The target is the SprT-like domain-containing protein from Prevotella.

Target sequence: MEITTAYLKEAFNKYNEEIFGDTLPMPNLRVSNAKRRLGSMSYRMQKTWRKTHRSFTITVSNYYDIPQPLIEDTLIHEMIHYEIAYKNLKDTSAHGTLFRQRMEEINRKYHRNITISKRMMDYAPRQDDPTETFLVLAIELNDGSHLLSSVARTVIANLESQMKRVSKISNYGWYVTQDPYFRNFSRVRTLRAHAVSAEEFARLTAQMTLIRDKSGWTEP

Starting nanobody (VHH) sequence: EVQLVESGGGVVQPGGSLRLSCAASGFISSRTRAYWYRQAAGIERELIAAINFGGNSNYVDSVKGRFTISRDNSENTMYLQMNSLRAEDTGLYYCARDRNYDLIDLNDANDIWGQGTLVTVSS

Predicted starting complex, target first:
């Protein structure tokens, strides 16, 4: 199953209501391609003159092809960490007494299989959708840098207009590809791009289809 | 939060030289690209020189051979050596930095900008 931020938001709201009494504020939700873990929970503390501000993040990996119940158990696992941290509860360790008691309660009451660890070698890497098409903006800067960006189709005309005003740009082209290299790119709606080596830029663009007519790509 | 501060501007005769400096107040990764722009009266600000972390540089044709951009990555400072100055080089000189080195925002309004330093080339 492919995991999206929209899916995670829906699942978080569902389990927050069903299991956590709707007490947990929506955190930052991320999808990663991590190979070494299926999920994580972290937070940042920012201190100002008068208060500490906490920002929580739950991340779920999209790297492995895992069934939906296991994705949900992974999310609930991270929500237990979130509950302990958000409520300022003190545990004996990261997976200490409070975590284990809560995990066992949830498994018993809701018939889940939440665990402390999973063996990732039991799962294959998620198969890419070979039909997924990426819109790629390829940019050469006047300092010799090469940039690649995966772009939302709706902004082609806007970015074309912006690029005419960017004196840093010496050349650019629009491409379509199904190359899985671009799966890890955020699809941007502004003029942002990743730096790549000249060798990688040449290799990738050689395999992509140049767009000569953009009229069918955007509707304002 | 972070500020860039230009220095080294002033009045100079045609054919003279100036060295501009740009220092960061606050944190900027030393790996971000650095730029010099200039703005003459009544003209849009123009990019005149760029340099990456590795010291690879590029210039607009009107300053090639006369201006040299350089950087000191250990002090996170950059410079513009301006030689053989001409009257048309008169203007306000700005330094700028990208905010990120791996995902680059090409809208220069989102860069980190200095306040500018004035260079006047007059006889």
């Amino acid at each position: 199953m492919e995991i999206t931020t929209a899916y995670l938001k829906e699942a978080f709201n569902k389990y927050n209501e069903e299991i956590f009494g709707d007490t947990l504020p929506m955190p930052n939700l991320r999808v990663s391609n991590a190979k070494r873990r299926l999920g994580s929970m972290s937070y940042r503390m920012q201190k100002t003159w008068r208060k500490t501000h906490r920002s929580f993040t739950i991340t779920v990996s999209n790297y492995y092809d895992i069934p939906q119940p296991l994705i949900e158990d992974t999310l609930i696992h991270e929500m237990i960490h979130y509950e302990i941290a958000y409520k300022n509860l003190k545990d004996t360790s990261a997976h200490g007494t409070l975590f284990r008691q809560r995990m066992e309660e949830i498994n018993r009451k809701y018939h889940r299989n939440i665990t402390i660890s999973k063996r990732m070698m039991d799962y294959a890497p998620r198969q890419d959708d070979p039909t997924e098409t990426f819109l790629v903006l390829a940019i050469e800067l006047n300092d010799g840098s090469h940039l690649l960006s995966s772009v939302a189709r709706t902004v082609i005309a806007n970015l074309e207009s912006q690029m005419k005003r960017v004196s840093k740009i010496s050349n650019y082209g629009w491409y379509v590809t199904q190359d899985p290299y671009f799966r890890n790119f955020s699809r941007v709606r502004t003029l942002r791009a990743h730096a790549v080596s000249a060798e990688e830029f040449a290799r990738l663009t050689a395999q992509m289809t140049l767009i000569r007519d953009k009229s069918g790509w955007t509707e304002p | 939060e972070v500020q860039l501060v230009e220095s080294g501007g002033g009045v100079v005769q045609p054919g003279g030289s100036l060295r501009l400096s740009c220092a960061a107040s606050g944190f900027i990764s030393s790996r971000t690209r650095a730029y010099w722009y200039r703005q003459a009266a009544g003209i849009e600000r123009e990019l005149i020189a760029a340099i990456n972390f590795g010291g690879n540089s590029n210039y607009v044709d009107s300053v090639k051979g006369r201006f040299t951009i350089s950087r000191d990555n250990s002090e996170n400072t950059m410079y513009l050596q301006m030689n053989s100055l001409r009257a048309e080089d008169t203007g306000l000189y700005y330094c700028a930095r990208d905010r990120n080195y791996d995902l680059i925002d090409l809208n220069d309004a989102n860069d980190i900008w200095g306040q500018g330093t004035l260079v006047t080339v007059s006889s």

All structures and binding outcomes here are computed predictions, not measurements.

## Design 1: Asn107→Arg

Asn107, in the binder's CDR3 (numbering is sequential along each chain), only grazes target Leu191. With arginine in its place, predicted affinity falls, and the starting design remains the baseline. The variant has no reliable modelled pose, and the faint original contact does not explain the loss.

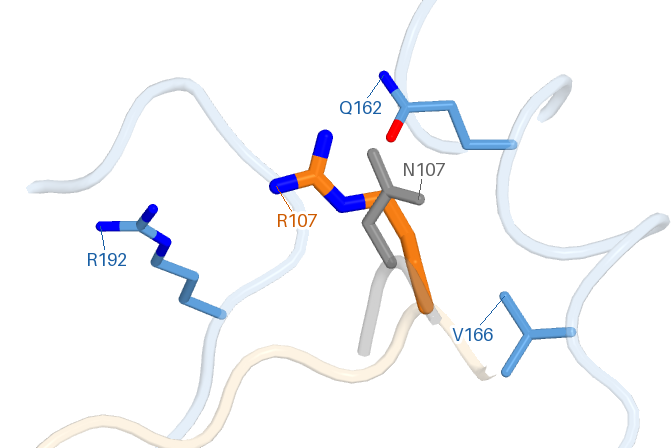
Asn107→Arg, with the old side chain in gray, the new one in orange and target Gln162, Val166 and Arg192 in blue. Dashes in these pictures mark polar contacts in a single prediction; a bond that most other predictions lack is treated as absent in the text.

## Design 2: Asn58→Asp

In CDR2, Asn58 rests against target Asn142 and hydrogen-bonds to its backbone. Aspartate is predicted to weaken binding and is not kept. Its placement is uncertain, but it has a negative charge and lacks asparagine's hydrogen-bond donor, which may suit this loop poorly so close to target Asp143.

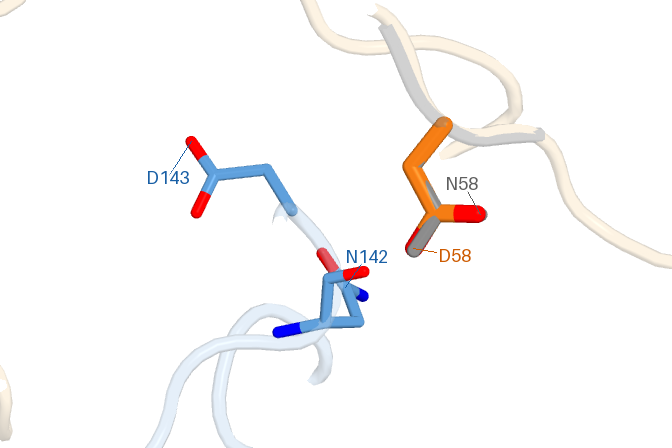
Asn58→Asp laid onto the baseline pose, beside target Asn142 and Asp143.

## Design 3: Asp105→Ser

Asp105 of CDR3 lies against target Arg192 and forms a salt bridge with it. The serine design comes out behind in the prediction, so aspartate stays. No dependable pose emerges, though losing a negative charge near a basic part of the target is a plausible cost.

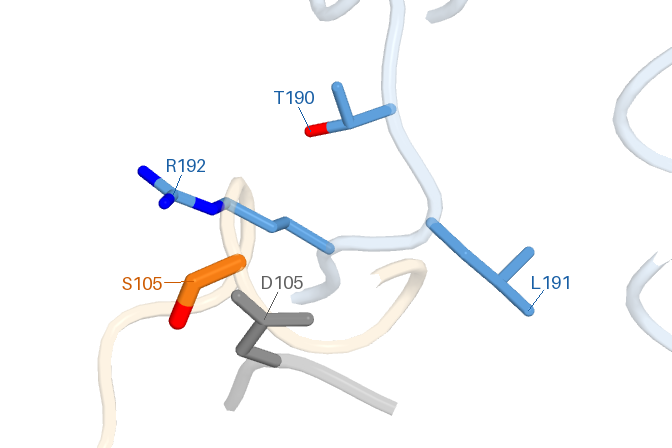
Asp105→Ser on the baseline pose, with target Thr190, Leu191 and Arg192.

## Design 4: Ile104→Val

Ile104 in CDR3 packs against target Leu147, while its backbone hydrogen-bonds to that of Ala193 in a target strand. Predicted affinity rises sharply with valine, and this design becomes the baseline.

Valine keeps both contacts, but the pose shifts and binder Asp105 loses its salt bridge to target Arg192. The contacts alone do not explain the gain. Both side chains are β-branched and suit strand pairing, so the smaller one may simply let the loop settle better.

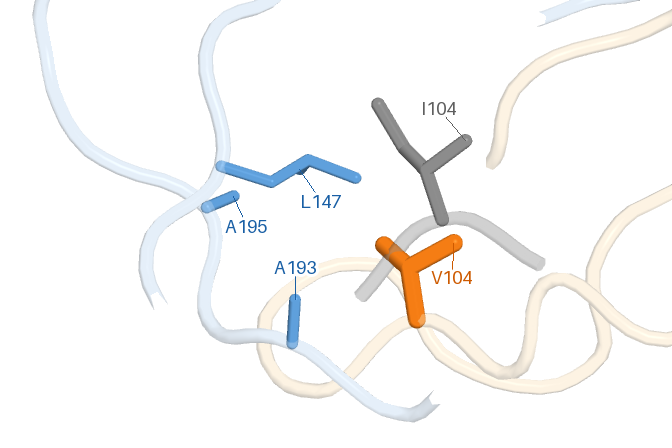
Ile104→Val beside target Leu147, Ala193 and Ala195.

## Design 5: Leu106→Glu

In the baseline, CDR3 Leu106 sits among target Ile139, Leu147, Ile169 and Leu191, and shares a backbone hydrogen bond with Leu191. The glutamate design is predicted to bind far more weakly and is dropped. It cannot be placed with confidence, probably because a carboxylate would have to shed water to enter a hydrophobic patch that offers little in return.

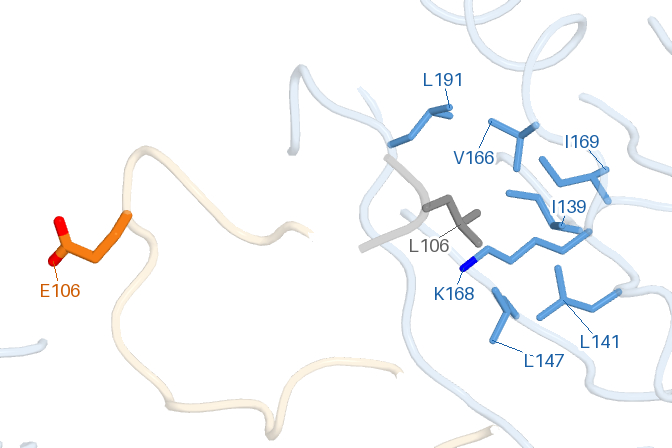
Leu106→Glu on the baseline pose, among target residues including Ile139, Leu147, Ile169 and Leu191.

## Design 6: Tyr35→Trp

Tyr35 in CDR1 both packs against target Lys168 and hydrogen-bonds to it. Tryptophan is predicted to strengthen binding, and it joins Val104 in the baseline.

Trp35 keeps the packing without the hydrogen bond. Binder Arg33 gains a hydrogen bond to target Ser145 but leaves Leu141, and binder Ala50 now meets target Asn142 and Asp143. Binder Asn58 stops packing against Asn142, and binder Asp98 loses its salt bridge to Lys168. The broader ring may cover the lysine's aliphatic stem better, although the surrounding rearrangement could also contribute.

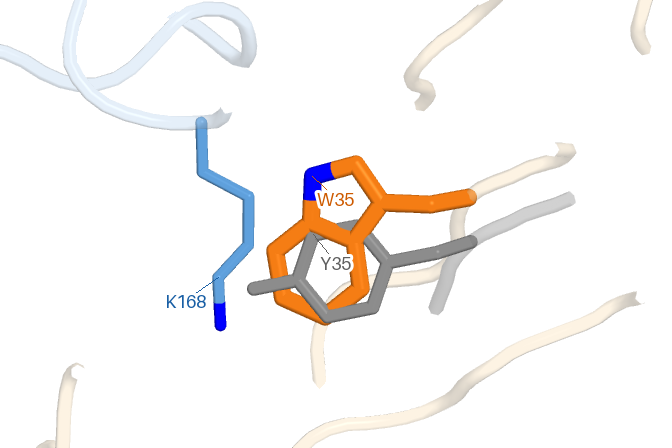
Tyr35→Trp next to target Lys168.

## Design 7: Asp111→Glu

Asp111 in CDR3 forms a salt bridge with target Lys168. Lengthening it to glutamate is expected to hurt badly, and the baseline stands. There is no trustworthy pose to inspect. Since the charge is the same, the result suggests that reach and geometry matter, either for the salt bridge or for the loop's shape.

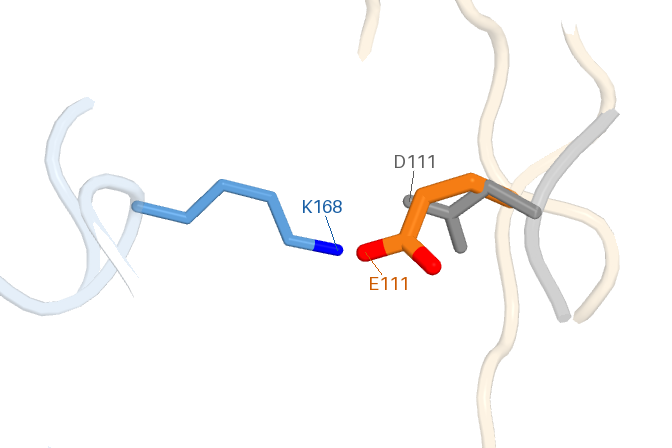
Asp111→Glu overlaid on the baseline pose, with target Lys168.

## Design 8: Asp105→Leu

In the current baseline, binder Asp105 makes only glancing contact with target Lys168, Leu191 and Arg192. Predicted affinity falls steeply with leucine, which is not carried forward.

The variant's pose is unresolved, and such light contacts do not account for so large a loss. Leucine and serine both remove the charge, so aspartate may matter through longer-range attraction to the nearby basic residues, or by shaping CDR3.

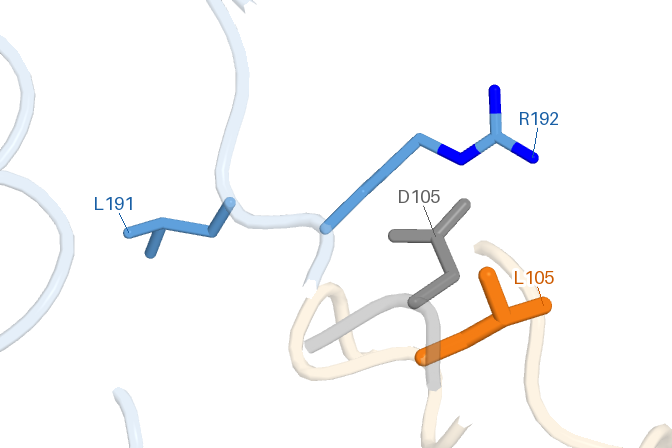
Asp105→Leu on the baseline pose, near target Leu191 and Arg192.

## Design 9: Trp35→Gln

The ring of binder Trp35 lies against target Lys168. With glutamine there, the design is predicted to bind more weakly, so tryptophan is retained.

Gln35 finds no lasting target contact, and the pose shifts. Binder Arg33 gives up its packing against target Asp143 and its hydrogen bond to Ser145, meeting Leu141 and nearing the like charge of Lys168. Binder Leu47 leaves target Ser167, while the backbone of binder Phe53 gains a hydrogen bond to Ser145. An aromatic ring at position 35 seems to help seat this face of the nanobody.

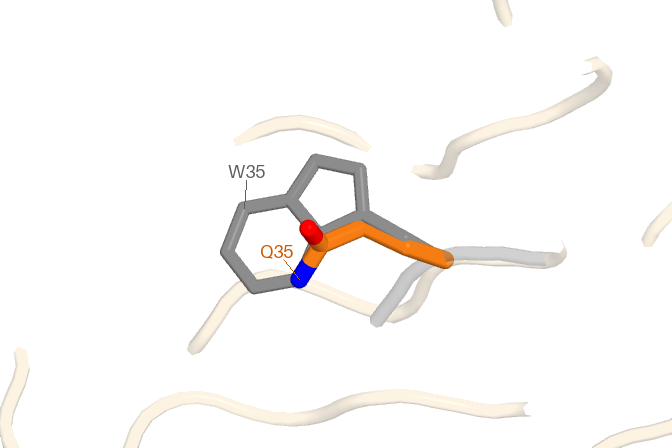
Trp35→Gln with the old binder laid onto the new pose, and no target residue close enough to draw.

## Design 10: Arg33→Gly

Arg33 in CDR1 packs against target Asp143, forms a salt bridge with it and hydrogen-bonds to target Ser145. Glycine comes out far behind in the prediction and is set aside. No reliable pose is found. Removing the side chain forfeits its interactions and may also loosen CDR1.

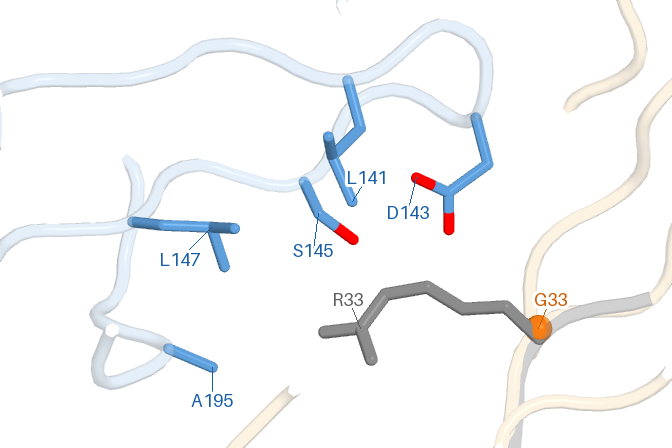
Arg33→Gly on the baseline pose, with target residues including Leu141, Asp143 and Ser145.

## Design 11: Val104→Ile

Binder Val104 touches target Leu147 and pairs with the backbone of Ala193. Restoring isoleucine, now alongside Trp35, is predicted to weaken binding greatly, so valine stays.

Ile104 keeps the backbone bond but not the Leu147 contact, and binder Leu106 loses touch with target Ile169. In CDR2, Asn58 gains packing against target Asn142 and Asp143 and a hydrogen bond to the Asp143 backbone, while Asn56 loses its bond to that backbone and Ala50 leaves Asn142. One extra methyl group appears enough to disturb the fit against the hydrophobic patch.

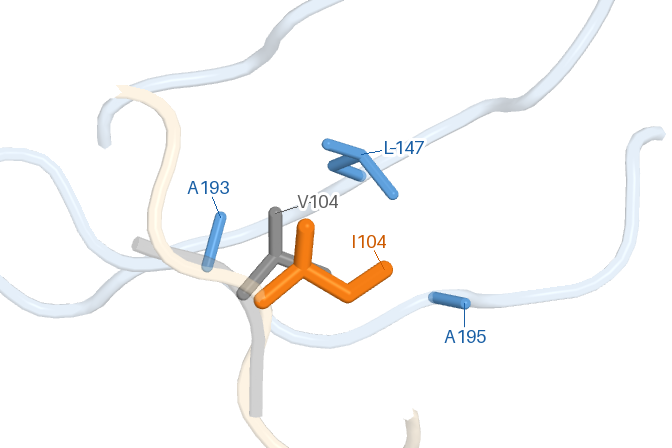
Val104→Ile with the old binder laid onto the new pose, beside target Leu147, Ala193 and Ala195.

## Design 12: Arg33→Tyr

This change puts an aromatic ring where binder Arg33 engages target Asp143 and Ser145. Predicted affinity falls a long way, leaving the baseline as it is. The new contacts cannot be read with confidence. Tyrosine offers bulk and a hydroxyl, but these probably cannot replace a salt bridge.

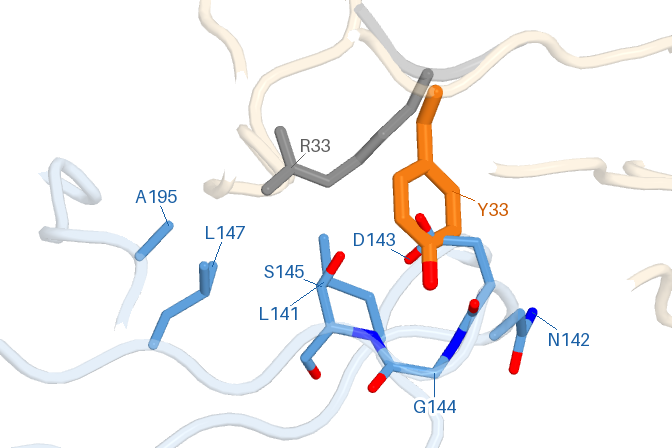
Arg33→Tyr on the baseline pose, near target residues including Asp143, Gly144 and Ser145.

## Design 13: Arg33→Asn

Here a short, neutral amide replaces binder Arg33, the partner of target Asp143 and Ser145. The change is expected to hurt severely and is not kept. Again no pose is dependable. Taken together, glycine, tyrosine and asparagine suggest that this site wants arginine's combination of length and positive charge.

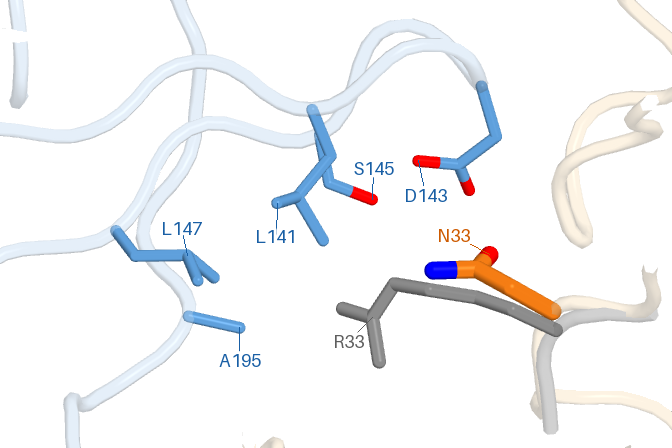
Arg33→Asn on the baseline pose, with target residues including Asp143, Ser145 and Leu147.

## Design 14: Leu103→Tyr

In the baseline, Leu103 of CDR3 packs against target His194 alone. The tyrosine design is predicted to bind more tightly and becomes the baseline, keeping Trp35 and Val104.

Tyr103 lies along target Arg192, Ala193 and His194, and binder Asp105 regains packing against Arg192. The long, flat side chain likely covers more of this strand and steadies the adjoining part of CDR3.

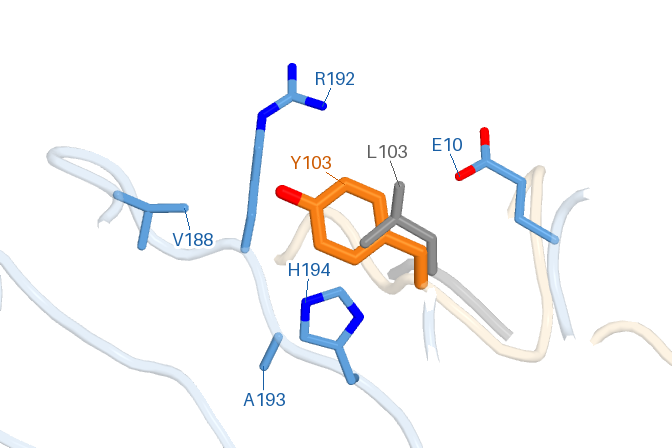
Leu103→Tyr with the old binder laid onto the new pose, near target residues including Arg192, Ala193 and His194.

## Design 15: Leu106→His

Binder Leu106 now contacts target Ile139, Leu141, Leu147, Ile169 and Leu191, and still pairs with the Leu191 backbone. Histidine puts the design far behind in the prediction, and leucine remains. The variant has no settled pose. As with glutamate, a polar side chain probably suits this hydrophobic patch poorly, and the rigid ring may also be an awkward fit.

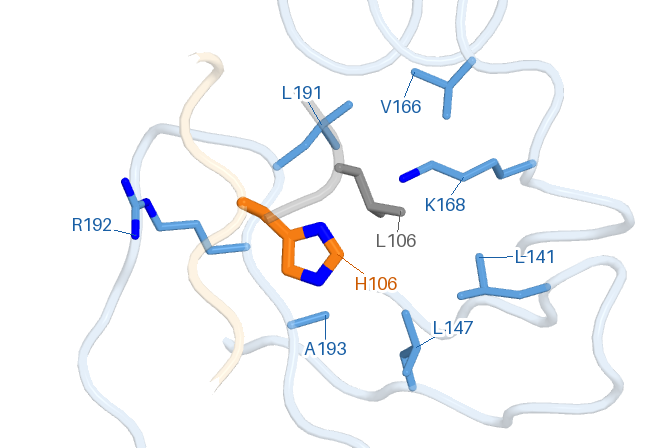
Leu106→His on the baseline pose, among target residues including Leu141, Leu147 and Leu191.

## Design 16: Val104→Gln

Binder Val104 rests on target Leu147, with its backbone bonded to that of Ala193. Glutamine is predicted to weaken binding by a wide margin and is discarded. Its placement is uncertain, but a longer, polar side chain is a likely misfit where even isoleucine appears too large.

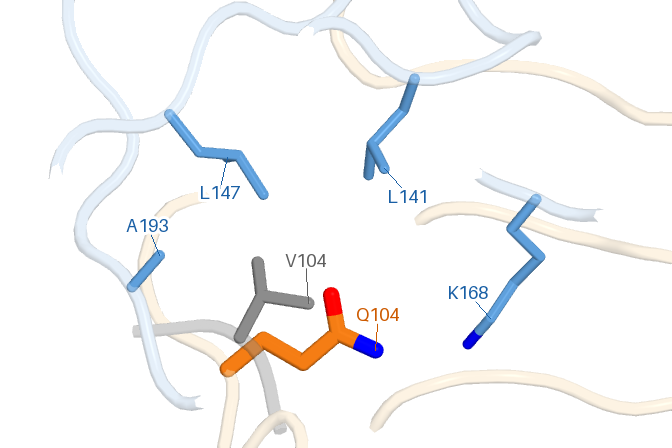
Val104→Gln on the baseline pose, with target Leu141, Leu147, Lys168 and Ala193.

## Design 17: Tyr103→His

Binder Tyr103 spans target Arg192, Ala193 and His194. When histidine replaces it, predicted affinity falls, so the baseline keeps tyrosine. His103 only brushes Ala193 and His194, suggesting that a smaller, more polar ring cannot cover the strand as well.

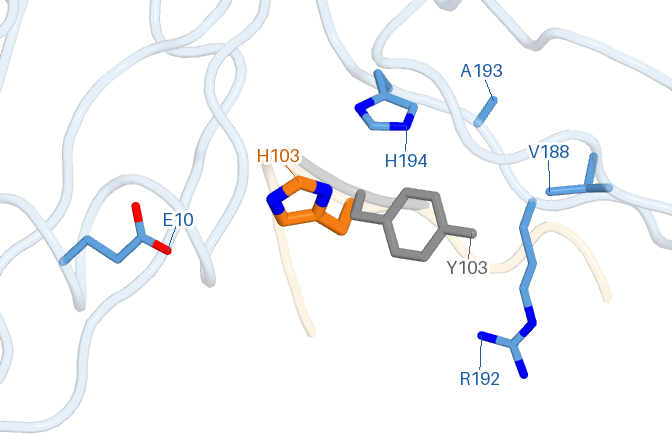
Tyr103→His near target residues including Arg192, Ala193 and His194.

## What the predictions favor

The best design overall carries Tyr35→Trp, Leu103→Tyr and Ile104→Val. It is predicted to bind far more tightly than the start, and its interface is modelled with confidence.

Final sequence: EVQLVESGGGVVQPGGSLRLSCAASGFISSRTRAWWYRQAAGIERELIAAINFGGNSNYVDSVKGRFTISRDNSENTMYLQMNSLRAEDTGLYYCARDRNYDYVDLNDANDIWGQGTLVTVSS

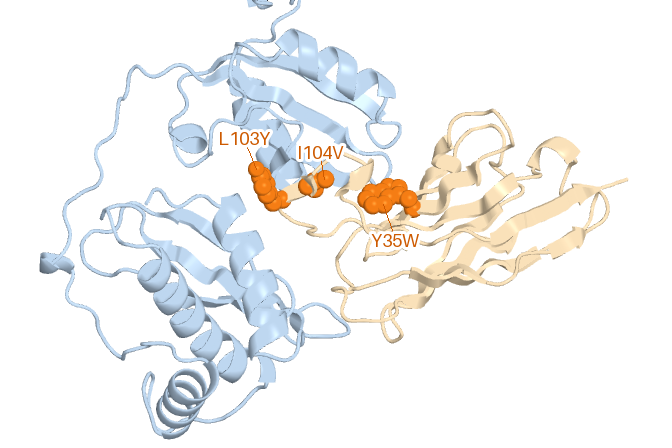
The final complex, with the target in pale blue, the binder in pale orange and side chains that differ from the start as orange spheres.

The predictions favor a CDR3 that runs along the target's backbone, with binder residues 102, 104 and 106 hydrogen-bonded to target Ala195, Ala193 and Leu191, respectively. Position 103 does best with a large aromatic side chain, tyrosine outranking leucine and histidine. Position 104 prefers compact, hydrophobic valine against target Leu147, and position 106 prefers leucine in the adjoining hydrophobic patch. Between them, aspartate is favored at 105 and forms a salt bridge with target Arg192 in the final model.

Around this core, the favored binder matches the target's charged loops. Binder Arg33 reaches target Asp143 and Ser145, while target Lys168 meets a broad ring from binder Trp35 and a short acid from binder Asp111. In CDR2, Asn52, Asn56 and Asn58 hydrogen-bond to the backbone of target Asn142 and Asp143, although only Asn58 is tested here.

The predictions argue against polar or charged side chains at binder positions 104 and 106, removing the charge at 33 or 105, losing the ring at 35, and placing aspartate at 58 or arginine at 107. Conservative changes also need care: a single extra carbon at 104 or 111 brings a large loss in predicted affinity.